# Mutating a minibinder against a Flavobacterium SMI1/KNR4 family protein

A phenylalanine on a β-strand marked the site, with aliphatic side chains nearby and acidic loops around it. It belonged to the target, an SMI1/KNR4 family protein from Flavobacterium, and the binder was a helical protein of 73 residues. Every structure and every effect on binding below came from computational prediction, and none was measured.

Target sequence: MKYKFYKEVIEDLVTLGIMPEEKKYQIIFRFGDSGWTPQKAQEIIDGVEKNKTLAADKDPYVWGNEDITVFANKNGVLLIDKMAMRAKQDVEPLELSHQEFYAFMQDFKKFIEENH

Starting binder sequence: MSYKERYARGIGRFIKKNGINPEKFFEAAEITDPELIEAVKELLEILDDGDYSDDDFDDAVRSLRRKMREEEQ

Folding the sequences together gives this model.
């Protein structure tokens, strides 16, 4: 998975975003948002990791913003582009391994730490 | 392939693979399109009738596509 990050400041609004470099992973640009903090990113990472290792339950870890929903359980992570779905665009949900998701979120968290 | 078939395929595979309650999934993902919900449920019902292989999944998606064409007539 290849991507670059960017920061955009308009007046006082800081938006931290992602430019995916591969069409398959295009959906990850939906993580771009205002109001990111390193703690918010870490809470997602922790939630996915905790759900991966708990023995017990049929309910996935769920996180989302207005544009994307993340589901995670012991078998992996599913990304749903809600913006594309509302617009009835032909964008398939993307399944990631836990490692793919962690690598992306750790990189993005580091970017947030340096640019928030 | 329509957006409903692509989303139903990806969603159905994930729900089935993980044993997720479909209604809780739709609520959490904020899925409200009744045609998409029906497509996912139909796919899951086809898969619950028997064995589940990659070929069976591809057949179920093909059956779903055929049914969706009939409903458009």

Each step mutated the best design so far, beginning with this binder.

## Step 1. Positions 17 and 28

The binder received K to R at position 17 in helix 1 and A to R at position 28 in helix 2. The starting design could not be placed reliably on the target, so neither original residue had known contacts. Against the target, the variant was predicted to perform on par with the start. Its placement stayed uncertain, and neither arginine was kept.

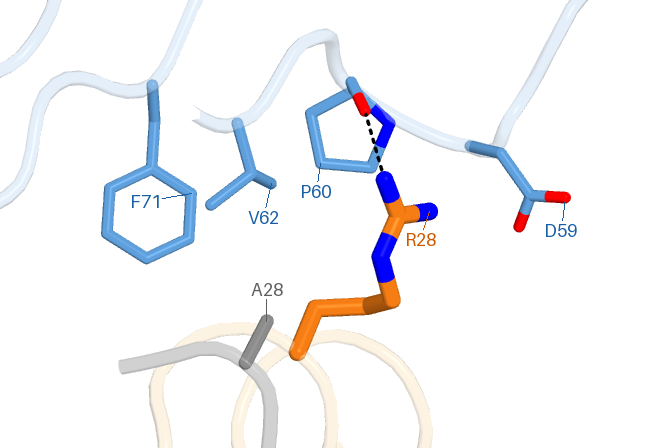
A to R at binder position 28 is shown with target D59, P60, V62 and F71, the old side chain in gray, the new one in orange and target residues in blue. The close-ups each come from a single predicted structure, whose polar contacts are dashed; some don't hold up in repeat predictions, and the text doesn't count them.

## Step 2. Positions 11 and 25

I to A at position 11 trimmed a side chain in helix 1, while F to W at position 25 enlarged one in helix 2. Neither old residue had an established partner. The variant was predicted to bind worse and was dropped. No dependable complex emerged to explain this, although either size change might have disturbed hydrophobic packing.

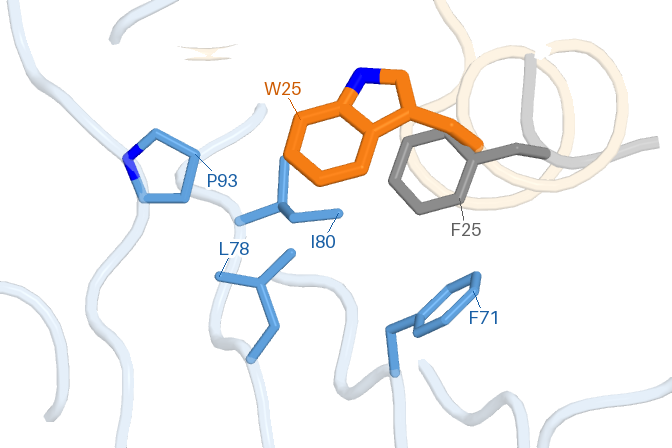
F to W at binder position 25 is shown with target F71, L78, I80 and P93.

## Step 3. Positions 24 and 29

This step examined K to M at position 24 and A to M at position 29, two helix 2 sites with unresolved contacts. Predicted binding was essentially unaffected. The two flexible, nonpolar side chains left the binder's position unsettled, and the start remained the best design so far.

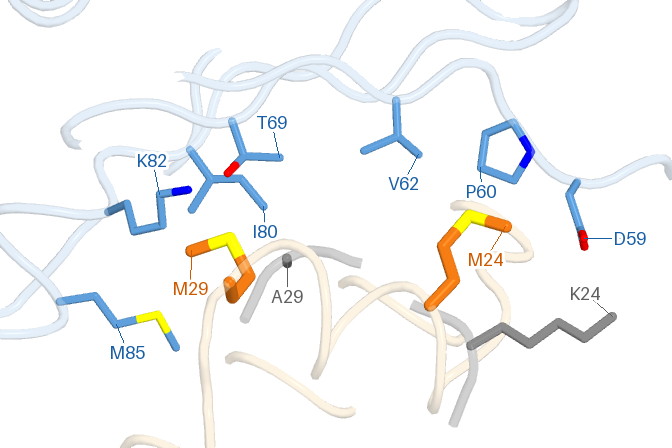
K to M at binder position 24 and A to M at position 29 appear with target residues including D59, P60, T69 and I80.

## Step 4. Position 6

R to F at position 6 replaced a long cation in helix 1, whose partners were unknown, with an aromatic ring. The binder ended up with about the same predicted binding as before. Its F6 did rest against target D90 and E92, but a phenyl ring probably had little to offer two carboxylates. The mutation was set aside.

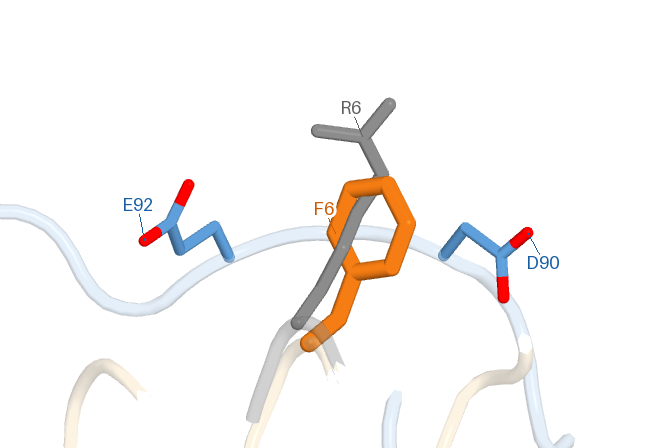
R to F at binder position 6 is shown with target D90 and E92.

## Step 5. Position 53

S to D at position 53 added a negative charge to a binder loop, where the serine had no assignable contacts. In the screen, it was predicted to leave binding about unchanged. The complex remained too uncertain to interpret, and the serine stayed.

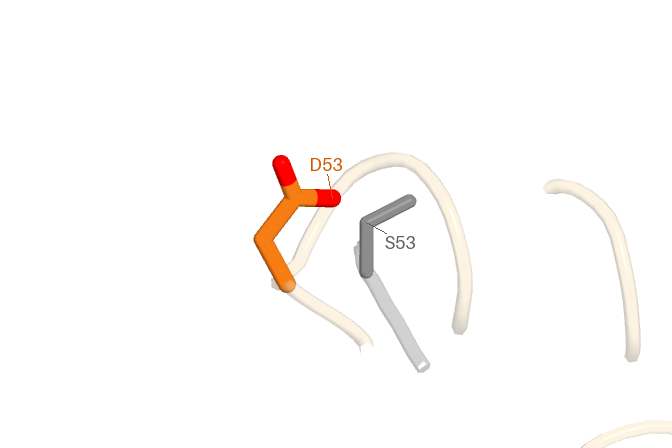
S to D at binder position 53 is shown, with no target residue near enough to draw.

## Step 6. Positions 7 and 17

Next came Y to R at position 7 and K to Q at position 17, both at helix 1 sites without defined partners. Together they hurt predicted binding and were discarded. The loss of an aromatic ring or the relocation of a positive charge could have been responsible, but there were no trustworthy contacts to decide between them.

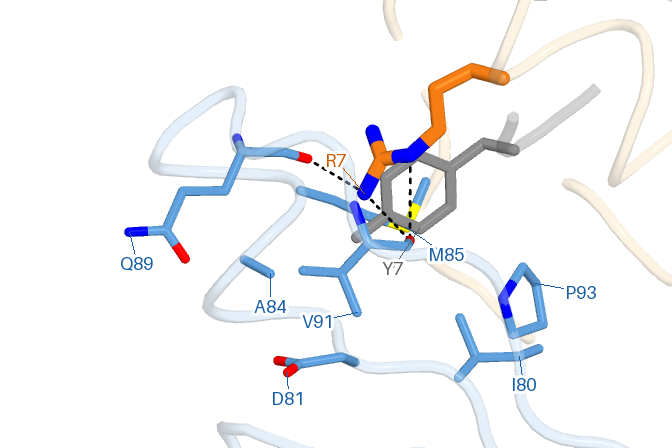
Y to R at binder position 7 appears with target residues including I80, M85, V91 and P93.

## Step 7. Position 28

A to N at position 28 put a polar amide into helix 2 in place of a methyl group with undetermined contacts. Against the target, the variant was computed to perform level with the start. It gained no well-defined binding position and was not carried forward.

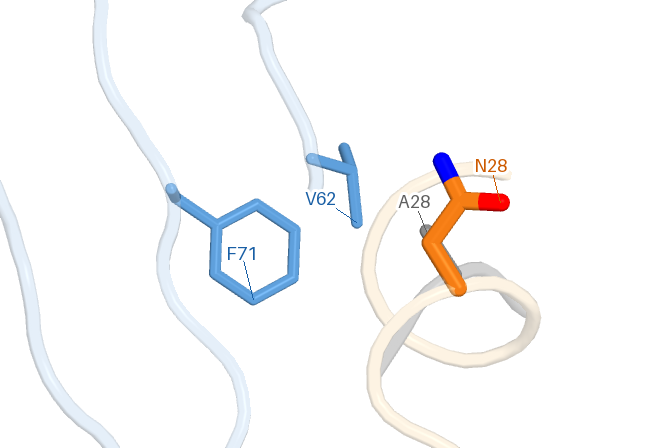
A to N at binder position 28 is shown with target V62 and F71.

## Step 8. Position 28

The same alanine, still without known partners, became an acid through A to E at position 28. This variant was predicted to bind about as well as the start. The docking again remained ambiguous, giving no sign of a use for the charge, and the alanine was retained.

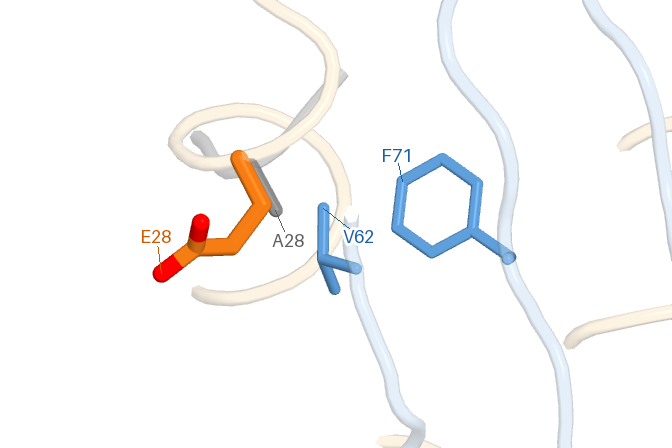
A to E at binder position 28 is shown with target V62 and F71.

## Step 9. Positions 6 and 14

Here R to K at position 6 was examined with F to Y at position 14, two conservative changes to helix 1 residues whose contacts were unresolved. Modelled binding was largely unaffected. Binder K6 lay against target D90 and E92 and formed a salt bridge with D90, while binder Y14 touched target F71 and L78. These plausible contacts brought no net gain, so neither mutation was kept.

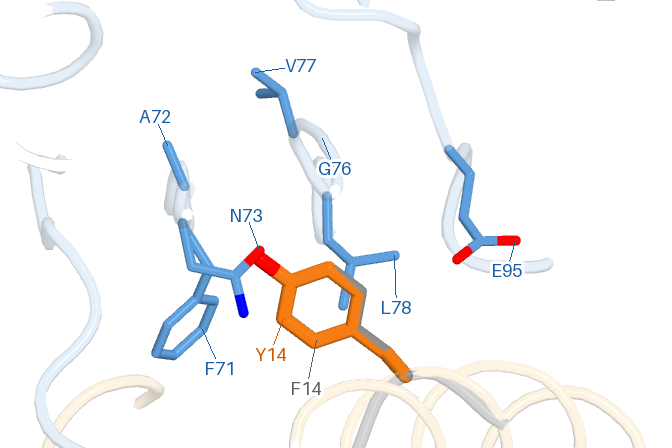
F to Y at binder position 14 appears with target residues including F71, N73, L78 and E95.

## Step 10. Position 6

R to S at position 6 exchanged the arginine, with its undefined contacts, for a short hydroxyl side chain. The binder ended up with far better predicted binding, and this became the best design so far.

Binder S6 formed a hydrogen bond to target D90 and sat against target E92. Arginine, lysine and phenylalanine are all much larger, so the likely explanation was fit: serine may have let helix 1 approach the acidic loop while still offering it a polar partner. Opposite charge alone had apparently not been enough.

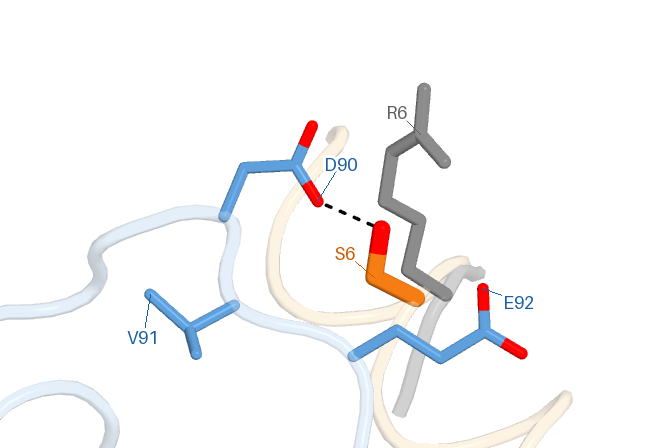
R to S at binder position 6 is shown with target D90, V91 and E92.

## Step 11. Positions 3 and 9

The S6 design received Y to Q at position 3 and R to E at position 9, both in helix 1. Binder Y3 had leaned on target K88 and Q89, and binder R9 had formed a salt bridge with target E92. The pair was predicted to weaken binding greatly and was dropped. The binder no longer docked reliably. Removing the ring and facing E92 with another acid were both plausible causes, which this step could not separate.

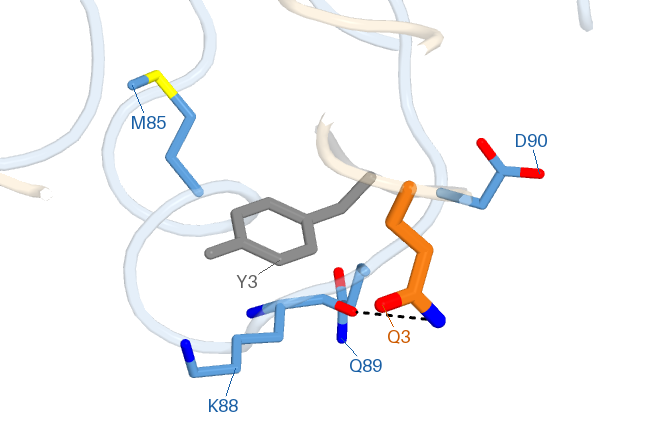
Y to Q at binder position 3 is shown with target M85, K88, Q89 and D90.

## Step 12. Position 62

The next mutation was R to I at position 62 in helix 4, where the arginine made no consistent target contact. It made little difference to predicted binding and was not kept. The isoleucine likewise found no steady partner, which probably explained the result, although some contacts shifted around binder Y3, Y7, F14 and K17.

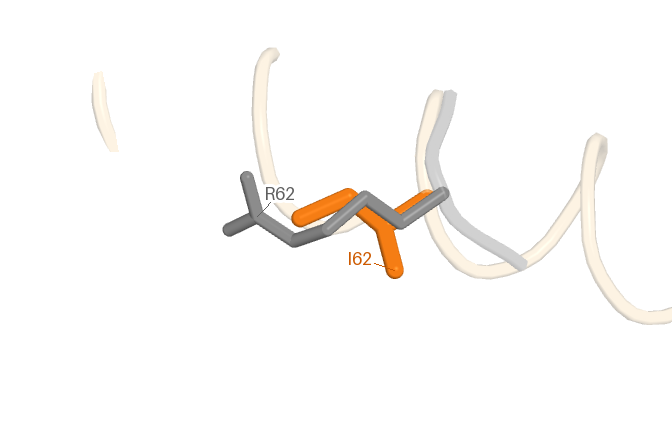
R to I at binder position 62 is shown, with no target residue within drawing range.

## Step 13. Positions 7 and 25

Y to F at position 7 was combined with F to V at position 25. Binder Y7 had touched target I80, M85, V91 and P93 and hydrogen-bonded to the backbone of D81, M85 and V91. Binder F25 had covered target F71, L78 and I80. The variant was predicted to perform on par with the best design so far and was not adopted.

Binder F7 lost the hydrogen bonds but added target A84, and binder V25 kept only F71. Elsewhere, binder K24 gained a salt bridge with target D59, binder I20 moved from target F71 to P60, and binder F14 lost some packing. Gains and losses may have cancelled.

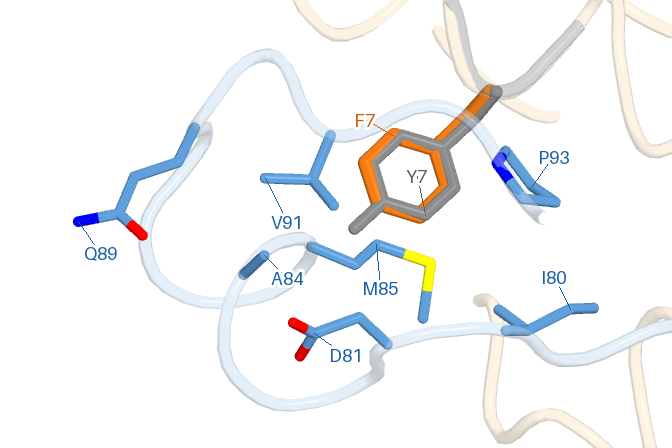
Y to F at binder position 7 appears with target residues including I80, A84, M85 and P93.

## Step 14. Position 3

Y to A at position 3 removed the ring that had rested on target K88 and Q89. The variant was predicted to bind far worse and was discarded. Its placement on the target became uncertain. Because this mutation came alone, it showed that the modelled interface depended on binder Y3, perhaps because the tyrosine held the start of helix 1 against the target loop.

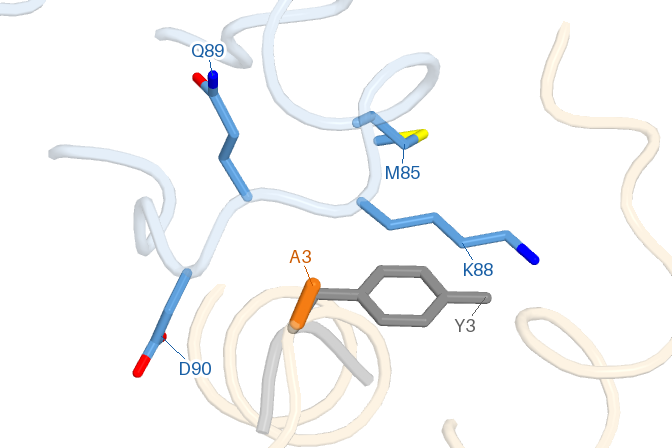
Y to A at binder position 3 is shown with target M85, K88, Q89 and D90.

## Step 15. Positions 3 and 18

This step examined Y to F at position 3 and N to K at position 18, at opposite ends of helix 1. Binder Y3 had contacted target K88 and Q89, and binder N18 had hydrogen-bonded to target N73 and N75. Predicted binding was sharply diminished, and both mutations were dropped. With no reliable complex left, the cause could have been the missing tyrosine hydroxyl, the loss of the amide's hydrogen bonds, or both.

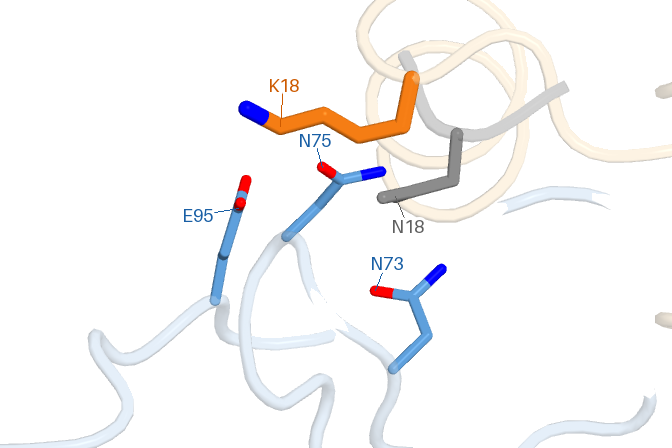
N to K at binder position 18 is shown with target N73, N75 and E95.

## Step 16. Positions 7 and 28

Y to F at position 7 was paired with A to L at position 28. Binder Y7 had sat among target I80, M85, V91 and P93 with its hydrogen bonds to the backbone, while binder A28 only grazed target V62 and F71. The binder ended up with better predicted binding, and both mutations joined S6 in the best design so far.

Binder L28 packed against target P60, V62 and F71, and binder F7 again traded hydrogen bonds for contact with target A84. Binder A29 reached F71, and binder K24 paired with target D59. Leucine plausibly filled a nonpolar patch that alanine had left open, though neither mutation was tested alone. The polar residues tried earlier at position 28 had not helped, but those variants also lacked S6.

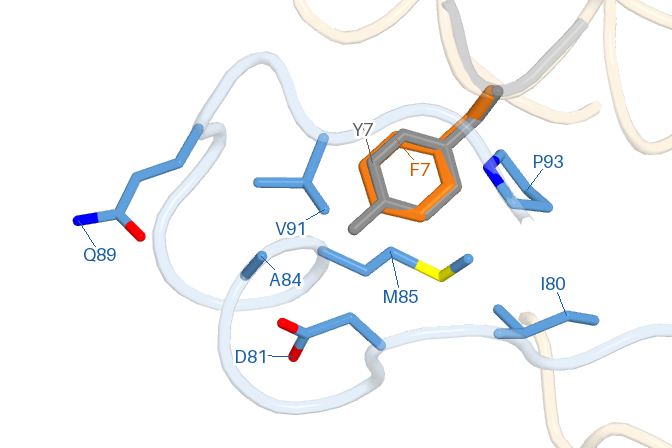
Y to F at binder position 7 appears with target residues including I80, A84, M85 and V91.

## Step 17. Positions 25 and 36

F to V at position 25 came with L to V at position 36 in helix 3. Binder F25 had contacted target F71, L78 and I80, and binder L36 had touched target M85. In the screen, the pair was predicted to strengthen binding, and both were carried forward.

Binder V25 retained only F71, and V36 still met M85. Binder F7, I20 and A29 gained contacts with target D81, P60 and T69, respectively, while binder F14 and N18 lost packing against target E95 and N73. Smaller side chains may have let the helices settle differently. V25 had brought no net gain in step 13, so any benefit from it may have depended on L28 or V36.

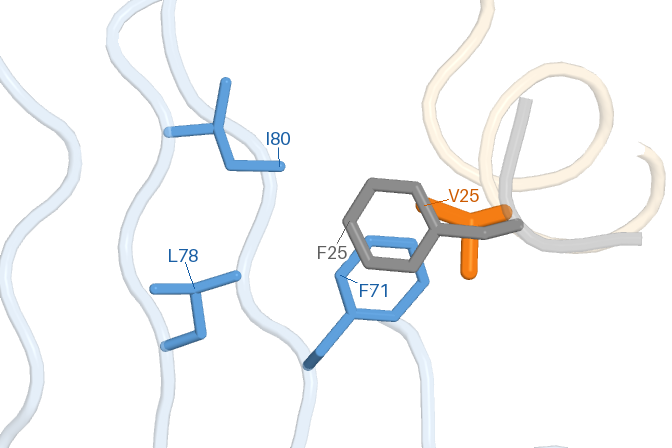
F to V at binder position 25 is shown with target F71, L78 and I80.

## The final design and what the target favored

The best design overall came from step 17 and was predicted to bind far better than the start, with a confidently modelled interface. It carried R to S at position 6, Y to F at position 7, F to V at position 25, A to L at position 28 and L to V at position 36.

Final binder sequence: MSYKESFARGIGRFIKKNGINPEKVFELAEITDPEVIEAVKELLEILDDGDYSDDDFDDAVRSLRRKMREEEQ

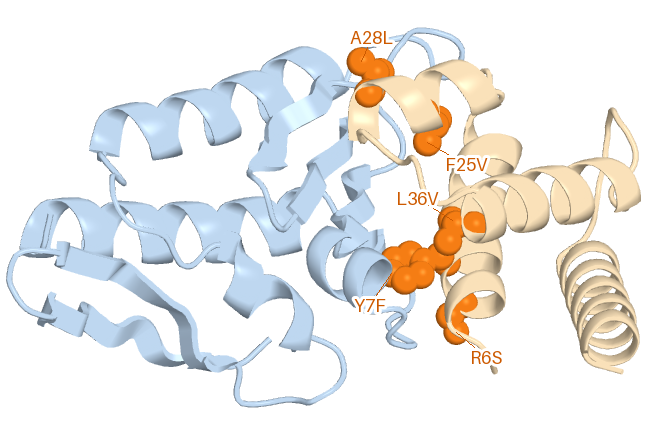
The final complex is shown with the target in pale blue, the binder in pale orange and side chains that differ from the start as orange spheres.

The predictions most clearly favored two features in helix 1: a tyrosine at binder position 3 against target K88 and Q89, and a small hydrogen-bonding residue at position 6 facing target D90. On evidence from paired mutations, they also favored an aromatic ring at position 7 among target I80, A84, M85 and P93, a leucine at position 28 over target P60, V62 and F71, and compact nonpolar residues at positions 25 and 36. Binder F14 added packing against target F71 and L78.

Polar contacts surrounded this core, though their individual worth was not isolated. Binder N18 hydrogen-bonded to target N73 and N75. Salt bridges joined binder R9 and R13 to target E92, and binder K17, K24 and E30 to target E95, D59 and K82, respectively.

The predictions argued against a large side chain at position 6, even a positive one, and against removing the tyrosine at position 3. An acid at position 9, a lysine at position 18, an arginine at position 7 and a tryptophan at position 25 were also suspect, although each fared poorly only in company with another mutation.